A tryptophan on one of the target's helices offers a broad, flat ring to anything that docks beside it, with lysines and arginines close by. The target is an ImmA/IrrE family metallo-endopeptidase from the Bacillus cereus group, possibly just one domain of it, and its partner here is a 69-residue minibinder.

Target sequence: MGVKIRDYVMSEKSKQCISLLEDTLERLMDFPQLKQYVGDLLSIEIVENDETDTVAGRYTPARSVIKLYINQLENDATFVYVFLHEFAHHVVHMRVGLDPKYDSVKQNRAFVKEELRAESLARVLAKKLFSDVKDMAEYLKATKSNWKVLRSLWKGDTIPSYNYTYEWKVTFSSDQCRQLALAA

Starting binder: REEIVKELKELAKQGNLEEVAEILFDYAKDEDEFIEIVFEVFEDDDDLEEFNEVIFQGWLKGKDFGFKN

Predicted starting complex, target first:
């Protein structure tokens, strides 16, 4: 396996997460459409952040690096899904090139275009390849509220003005989603 | 535009979601129009979820859904 997994936590939890991640990567590599994208990743970093931070995963397109903040990832379904979401961003970026800027009002639609693709791909992968992960089906049902956030952003609405925060806070956020919410 | 949305809603009610995807992919001039029509046709999030599954299952099989424009 060519992608590097870097453990910056060095705990029993991080070792369990890495074992799960290695299984996840092996399943992805069995699909010809996905194998090259696994190989294109520079590294996957197992990290922690401040407990007041809600970011659970991050994909850095310029470096092809995925970060997984395991202190924000409470169970196997959440861990696998957040990885699949960031991996889906990687796939989208490798297909359509480098992302646009996220620092203007018109960035809502750019964000929705990318997030809709990434979220849709991640959910398909979770259902098709990872339905045997404990509580994955329940997790996927609980996170359907993400579509309401995307619809609101598409219309030009601000995220803090809607009552979707309970489900959004429970599930996770990407760095891109968090930046748009902070900028609104 | 209203007539295409009505036709797509009817196909979706029939469960012909792959046909919805094929028609919409050919009809929409860009990704903005694609997304506007998708959100208009699939007002229920359960229906949107199902349609998104059709799109990306097709992509995994080699169809041009979701990334062309």
């Amino acid at each position: 396996m060519g992608v590097k997994i870097r453990d910056y936590v060095m705990s029993e939890k991080s070792k369990q997460c890495i074992s799960l991640l290695e299984d996840t990567l092996e399943r992805l590599m069995d699909f010809p459409q996905l194998k090259q994208y696994v190989g294109d990743l520079l590294s996957i970093e197992i990290v922690e952040n401040d407990e007041t931070d809600t970011v659970a995963g991050r994909y850095t397109p310029a470096r092809s690096v995925i970060k997984l903040y395991i202190n924000q990832l409470e169970n196997d379904a959440t861990f696998v899904y957040v990885f699949l979401h960031e991996f889906a961003h990687h796939v989208v970026h490798m297909r359509v090139g480098l992302d646009p800027k996220y620092d203007s009002v018109k960035q809502n639609r750019a964000f929705v275009k990318e997030e809709l693709r990434a979220e849709s791909l991640a959910r398909v992968l979770a259902k098709k390849l990872f339905s045997d992960v404990k509580d994955m089906a329940e997790y996927l049902k609980a996170t359907k509220s993400n579509w309401k956030v995307l619809r609101s952003l598409w219309k030009g609405d601000t995220i803090p003005s809607y009552n979707y925060t309970y489900e959004w806070k429970v599930t996770f956020s990407s760095d891109q989603c968090r930046q748009l919410a902070l900028a609104a | 535009r209203e007539e295409i949305v009505k036709e797509l809603k009817e196909l979706a009610k029939q469960g012909n979601l792959e046909e919805v995807a094929e028609i919409l992919f050919d009809y929409a001039k860009d990704e903005d129009e694609f997304i506007e029509i998708v959100f208009e046709v699939f007002e229920d999030d359960d229906d949107l979820e199902e349609f998104n599954e059709v799109i990306f299952q097709g992509w995994l099989k080699g169809k041009d859904f979701g990334f062309k424009n």

All structures and effects described here come from computation, with no experiment behind them.

That tryptophan is the target's Trp147. The binder approaches with its third helix, which lies against the target's Lys113, Leu116 and Trp154, and its fourth, which runs from Trp147 past Ser120 to Leu121 and Val124. Each round mutates the baseline, meaning the best design so far.

Round 1 makes D46L, and against the target this variant is predicted to perform far worse than the baseline. The binder's Asp46 forms a salt bridge with the target's Lys144. Leucine gives that up to lean on Trp147, and nearby the binder's Glu49 loses its hydrogen bond to the same tryptophan. A greasy contact seems a poor trade for this polar network.

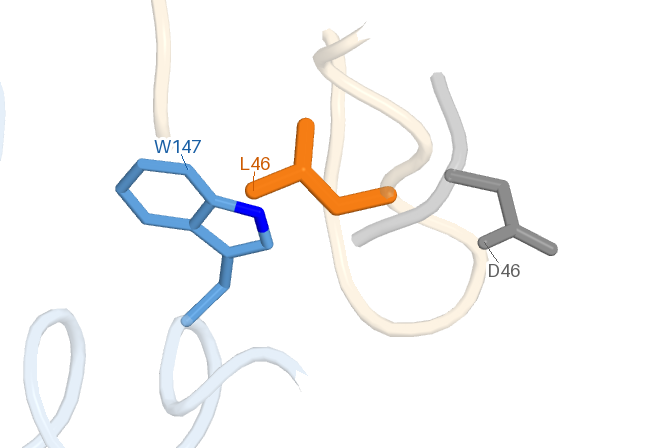
D46L beside the target's Trp147, with the old binder laid onto the new pose, the old side chain in gray, the new one in orange and target residues in blue. Each close-up shows one of several predicted models, with close polar atoms joined by dashes; the text goes by what most predictions agree on, which may be fewer bonds.

If N52L is made in round 2, the binder is expected to bind about equally well. Asn52 hydrogen-bonds to the target's Ser120, whereas leucine packs against Trp147. The gain and loss may simply cancel, and the baseline stays.

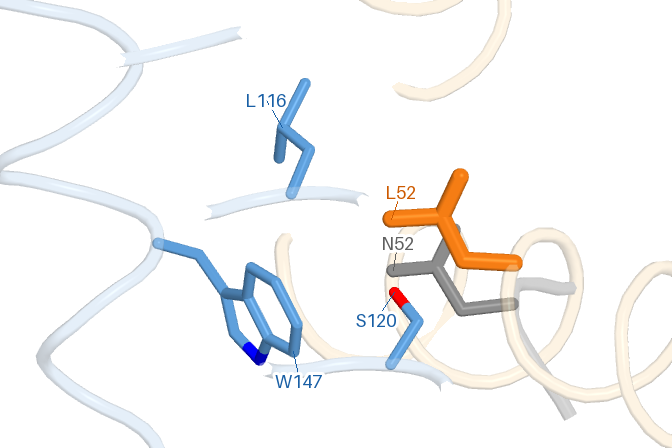
N52L with the target's Leu116, Ser120 and Trp147.

With D44G/L48D/E49D/F56M in round 3, the modelled grip is far worse. The binder's Glu49 bridges to both Arg123 and Lys127 on the target and hydrogen-bonds to Trp147, but the shorter aspartate keeps only Lys127. Asp48 puts a charge against Trp147 where leucine had been, Met56 lacks phenylalanine's contact with Arg117, and Gly44 makes no lasting contact. The whole pose shifts, so blame is hard to assign.

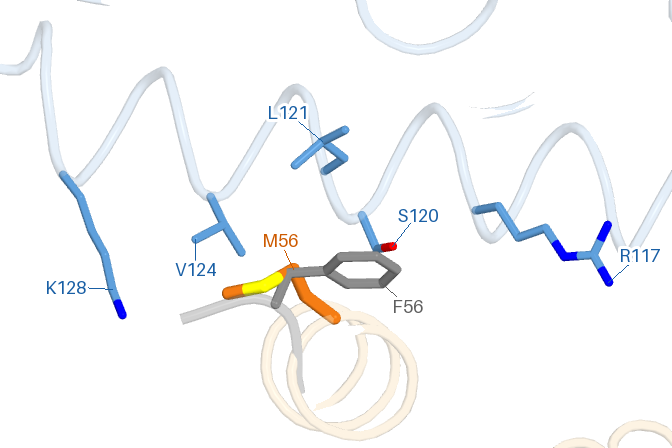
F56M with the target's Arg117, Ser120, Leu121 and Val124.

Round 4 tries E31M/N52L/Q57N, which is predicted to outperform the baseline. The binder's Met31 loses glutamate's salt bridge to Arg117 but still rests against that residue and Lys113, whose long stems can suit a nonpolar partner. Leu52 now touches the target's Leu116 and Ser120 as well as Trp147, while Asn57 only grazes Val124 and Lys128. N52L alone made no difference, so the gain presumably needs one or both of its companions. All three carry forward.

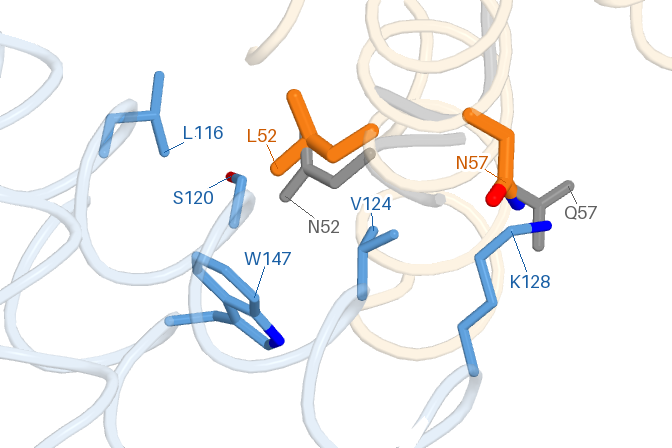
N52L and Q57N with the target's Leu116, Ser120, Val124, Lys128 and Trp147.

Make D46W/E49M/G66Y, as round 5 does, and the binder is expected to bind worse. Its Trp46 and Met49 still lie against the target's basic patch, but the salt bridges these positions made to Lys144, Arg123 and Lys127 are gone. Tyr66 adds a contact with the target's Arg95. As in round 1, packing appears not to replace charge pairing here.

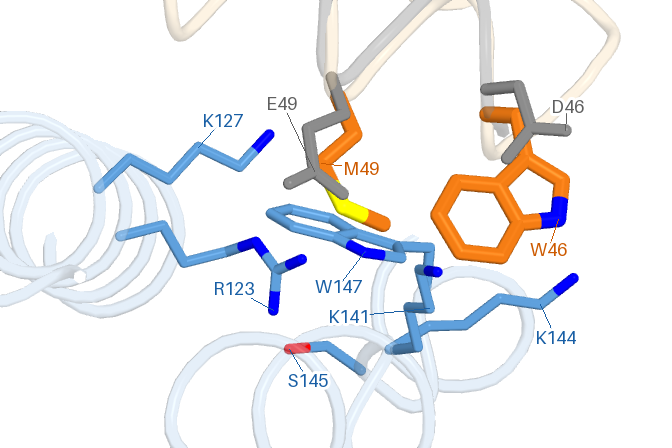
E49M and D46W with the target's Arg123, Lys127, Lys144 and Trp147.

With F56V alone in round 6, the binder is predicted to grip better. Valine keeps phenylalanine's contacts with the target's Ser120, Leu121 and Val124 and drops the one with Arg117. No new contact explains the gain, though a compact side chain may let the helices sit together more comfortably. Val56 joins the baseline.

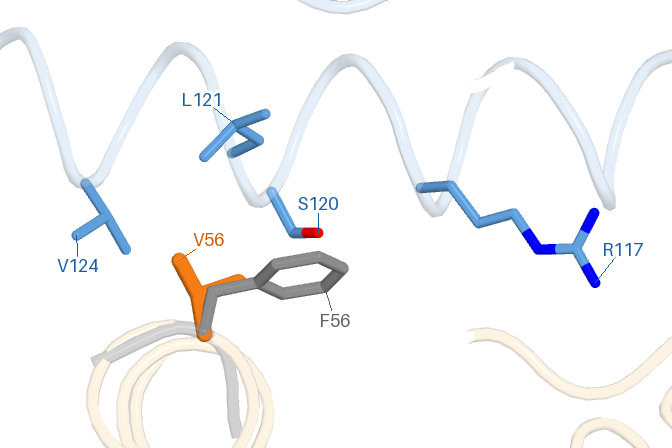
F56V with the target's Arg117, Ser120, Leu121 and Val124.

Round 7's variant, I35F/E49K/W59Y/N69G, performs far worse in the model. Lys49 brings a positive charge to where glutamate paired with the target's Arg123 and Lys127, and both bridges vanish. Tyr59 hydrogen-bonds to the backbone of the target's Gln33 but loses tryptophan's packing on that chain's Leu34, Tyr37, Val91 and Leu121. Phe35 keeps isoleucine's partners, and position 69 had little contact to lose. The charge reversal and the lost packing are both plausible culprits.

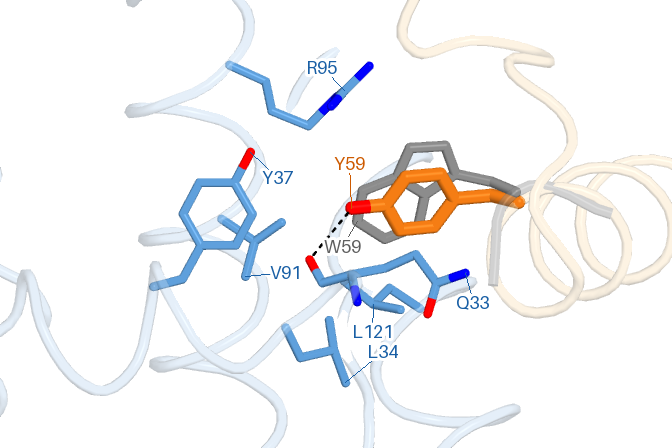
W59Y with the target's Gln33, Leu34, Tyr37, Val91, Arg95 and Leu121.

If round 8's D32E/F42D/N57Q/G62A is made, predicted binding is far worse, and the binder can no longer be placed reliably on the target. In the baseline, its Asp32 pairs with Lys113 and touches Trp154, Phe42 makes a backbone hydrogen bond to Arg151, Asn57 hydrogen-bonds to Lys128, and Gly62 brushes the target's Gln33. Replacing an aromatic residue or a loop glycine could upset the binder's own fold, but there are no trustworthy new contacts to judge by.

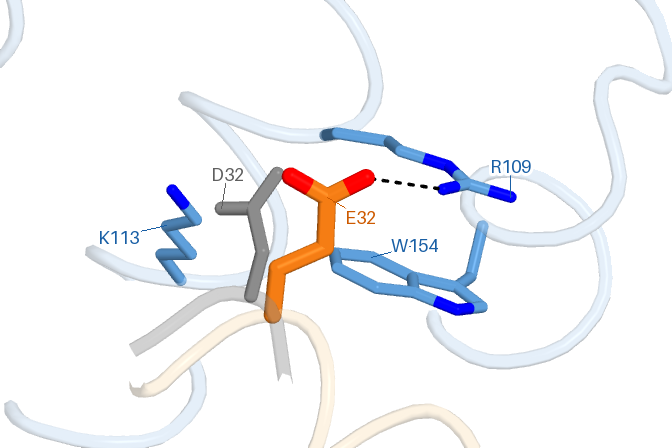
D32E with the target's Arg109, Lys113 and Trp154.

With E43T/L48Q/L60Y in round 9, the computed grip is worse. The binder's Leu60 nestles against the target's Phe31, Leu34 and Lys128, which the larger tyrosine only skims. Thr43 preserves a backbone hydrogen bond to the target's Arg151, and Gln48 adds a hydrogen bond to it while staying on Trp147. However, the binder's Phe39 and Phe42 lose their backbone bonds to that arginine, so the damage could come from either end of the helix.

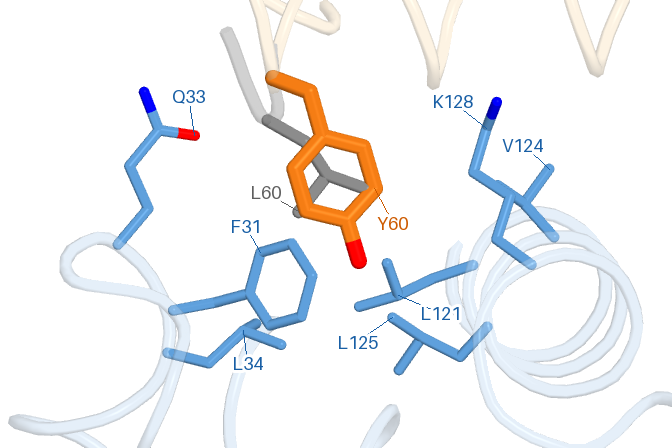
L60Y with the target's Phe31, Gln33, Leu34, Leu121, Leu125 and Lys128.

Round 10 brings D32P/E49V/K68R, and its predicted performance falls far below the baseline. The binder's Pro32 still touches Trp154 but cannot pair with Lys113. Val49 packs against Arg123 and Trp147 without any of glutamate's polar bonds, while Arg68 retains lysine's backbone hydrogen bond to Arg117. Stripping acids from two basic parts of the target is the likeliest cause.

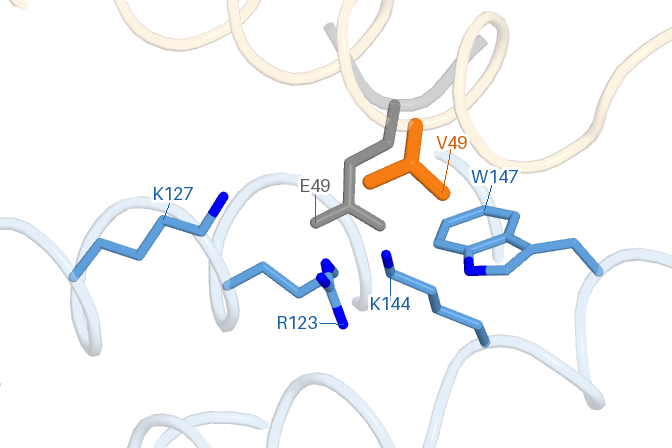
E49V with the target's Arg123, Lys127, Lys144 and Trp147.

If M31E/L52D/V56F is made in round 11, the binder is expected to bind far worse. Its Glu31 regains the salt bridge to Arg117, and Asp52 hydrogen-bonds to Ser120, yet leucine's packing on the target's Leu116 and Trp147 disappears. Phe56 leaves Ser120 and extends toward Leu125 and Lys128. The result fits round 6's preference for valine, and a charge tucked into the middle of the interface may add to the cost.

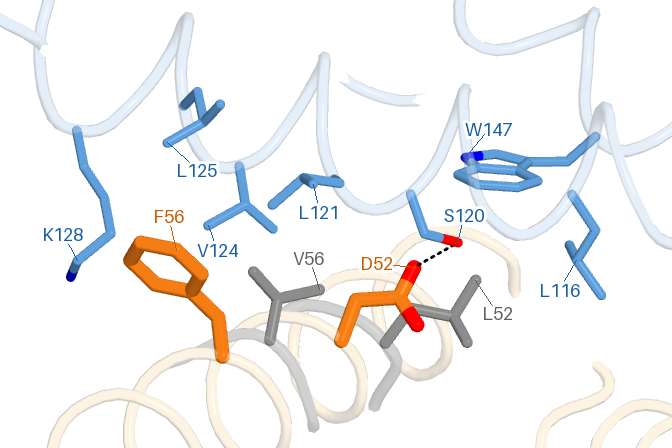
V56F and L52D with the target's Leu116, Ser120, Leu121, Val124, Leu125 and Trp147.

With F42Q/D46E/E53D in round 12, the modelled grip is about the same, and the baseline stands. The binder's Glu46 still pairs with Lys144 and its Asp53 with Lys127, while Gln42 keeps the backbone bond to Arg151. Both acids apparently tolerate a change in length, and position 42 can evidently do without its ring.

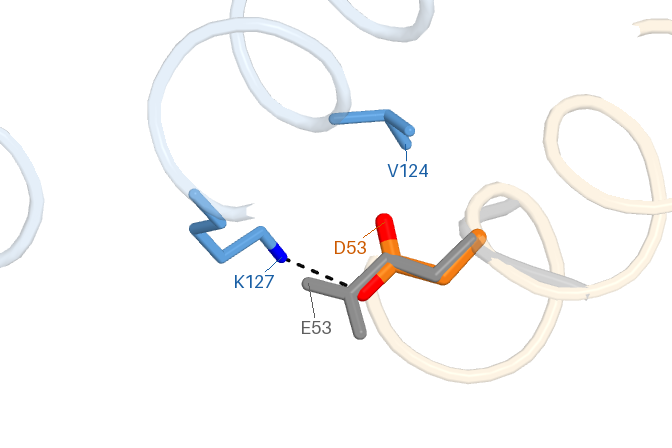
E53D with the target's Val124 and Lys127.

Round 13 combines E53A/G58A/W59F/G66L, and the variant is predicted to perform better than the baseline. Ala53 surrenders a salt bridge to the target's Lys127. Ala58 makes no lasting contact, though alanine generally steadies a helix better than glycine. Phe59 touches fewer residues than tryptophan but holds on to the target's Val91, Arg95 and Leu121.

In the binder's tail, Leu66 packs on Arg117 and makes a backbone hydrogen bond to it, while Asp64 and Phe67 gain polar bonds to Arg95. A better anchored tail is an appealing explanation, but no mutation is tested alone. All four carry forward.

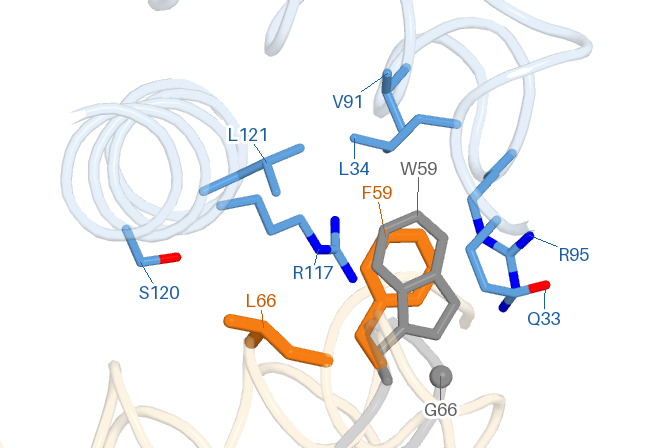
W59F and G66L with the target's Gln33, Leu34, Val91, Arg95, Arg117 and Leu121.

Make V56I in round 14, and predicted binding is worse. Isoleucine touches the same Ser120, Leu121 and Val124 on the target, but the binder's Leu52 slips off Ser120, and its Phe67 loses Leu121 and the backbone bond to Arg95. Even one extra carbon seems to unsettle the neighbors, consistent with valine also beating phenylalanine.

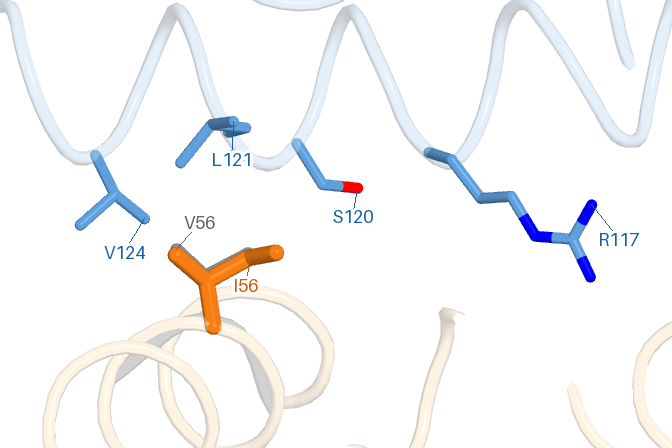
V56I with the target's Arg117, Ser120, Leu121 and Val124.

With A53Q in round 15, the binder is expected to grip about as well as before. Where alanine hardly reaches the target, glutamine packs on Val124 and hydrogen-bonds to Lys127. Meanwhile the binder's Asn57 loses its bond to Lys128, perhaps offsetting the gain, and alanine stays.

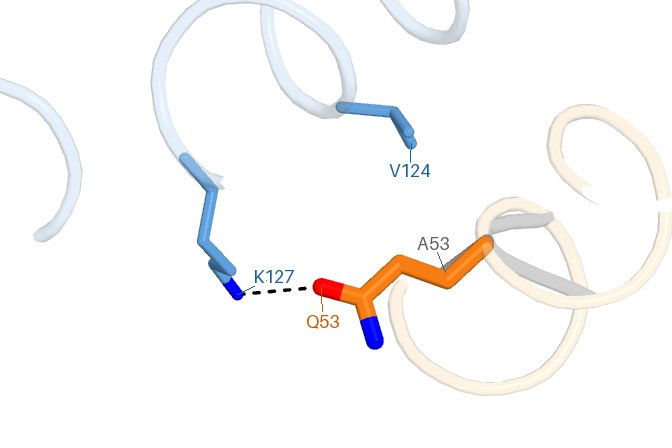
A53Q with the target's Val124 and Lys127.

The best design overall is the one from round 13, carrying E31M/N52L/E53A/F56V/Q57N/G58A/W59F/G66L. It is predicted to bind far better than the starting binder, and its interface is modelled with confidence.

Final binder: REEIVKELKELAKQGNLEEVAEILFDYAKDMDEFIEIVFEVFEDDDDLEEFLAVIVNAFLKGKDFLFKN

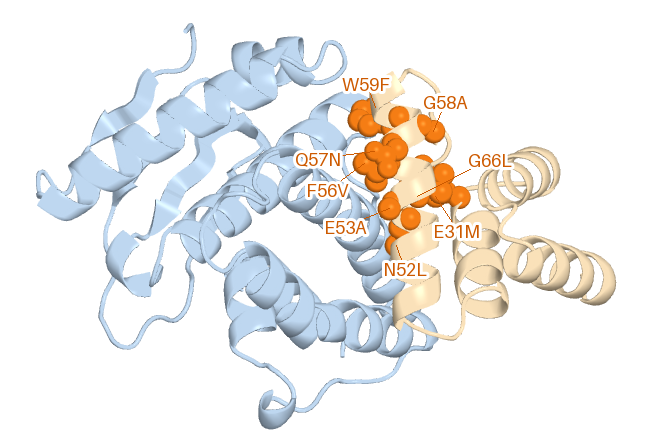
The whole final complex, with the target in pale blue, the binder in pale orange and side chains that differ from the start as orange spheres.

For this target, the predictions favor a nonpolar stripe bordered by well-placed acids. The binder's Ile35 and Phe39 cover the target's Leu116 and Trp154, Leu48 and Leu52 meet Trp147, and Phe59 and Leu60 reach the patch around the target's Leu34, Val91 and Leu121. Between them, position 56 does best with a compact valine. Backbone hydrogen bonds to the target's Arg151 and Arg117 help hold the binder's loop and tail.

Among the acids, the predictions favor aspartate or glutamate at binder position 46, facing Lys144, and glutamate at 49, facing Arg123 and Lys127. Asp32, opposite Lys113, also looks worth keeping, although the evidence for 32 and 49 comes only from combined mutations. Not every salt bridge matters, since improved designs shed those at 31 and 53. The changes to avoid are hydrophobic replacements at 46 and 49, a positive charge at 49, extra bulk at 56 and, more tentatively, acids at 48 or 52 and tyrosine at 59 or 60.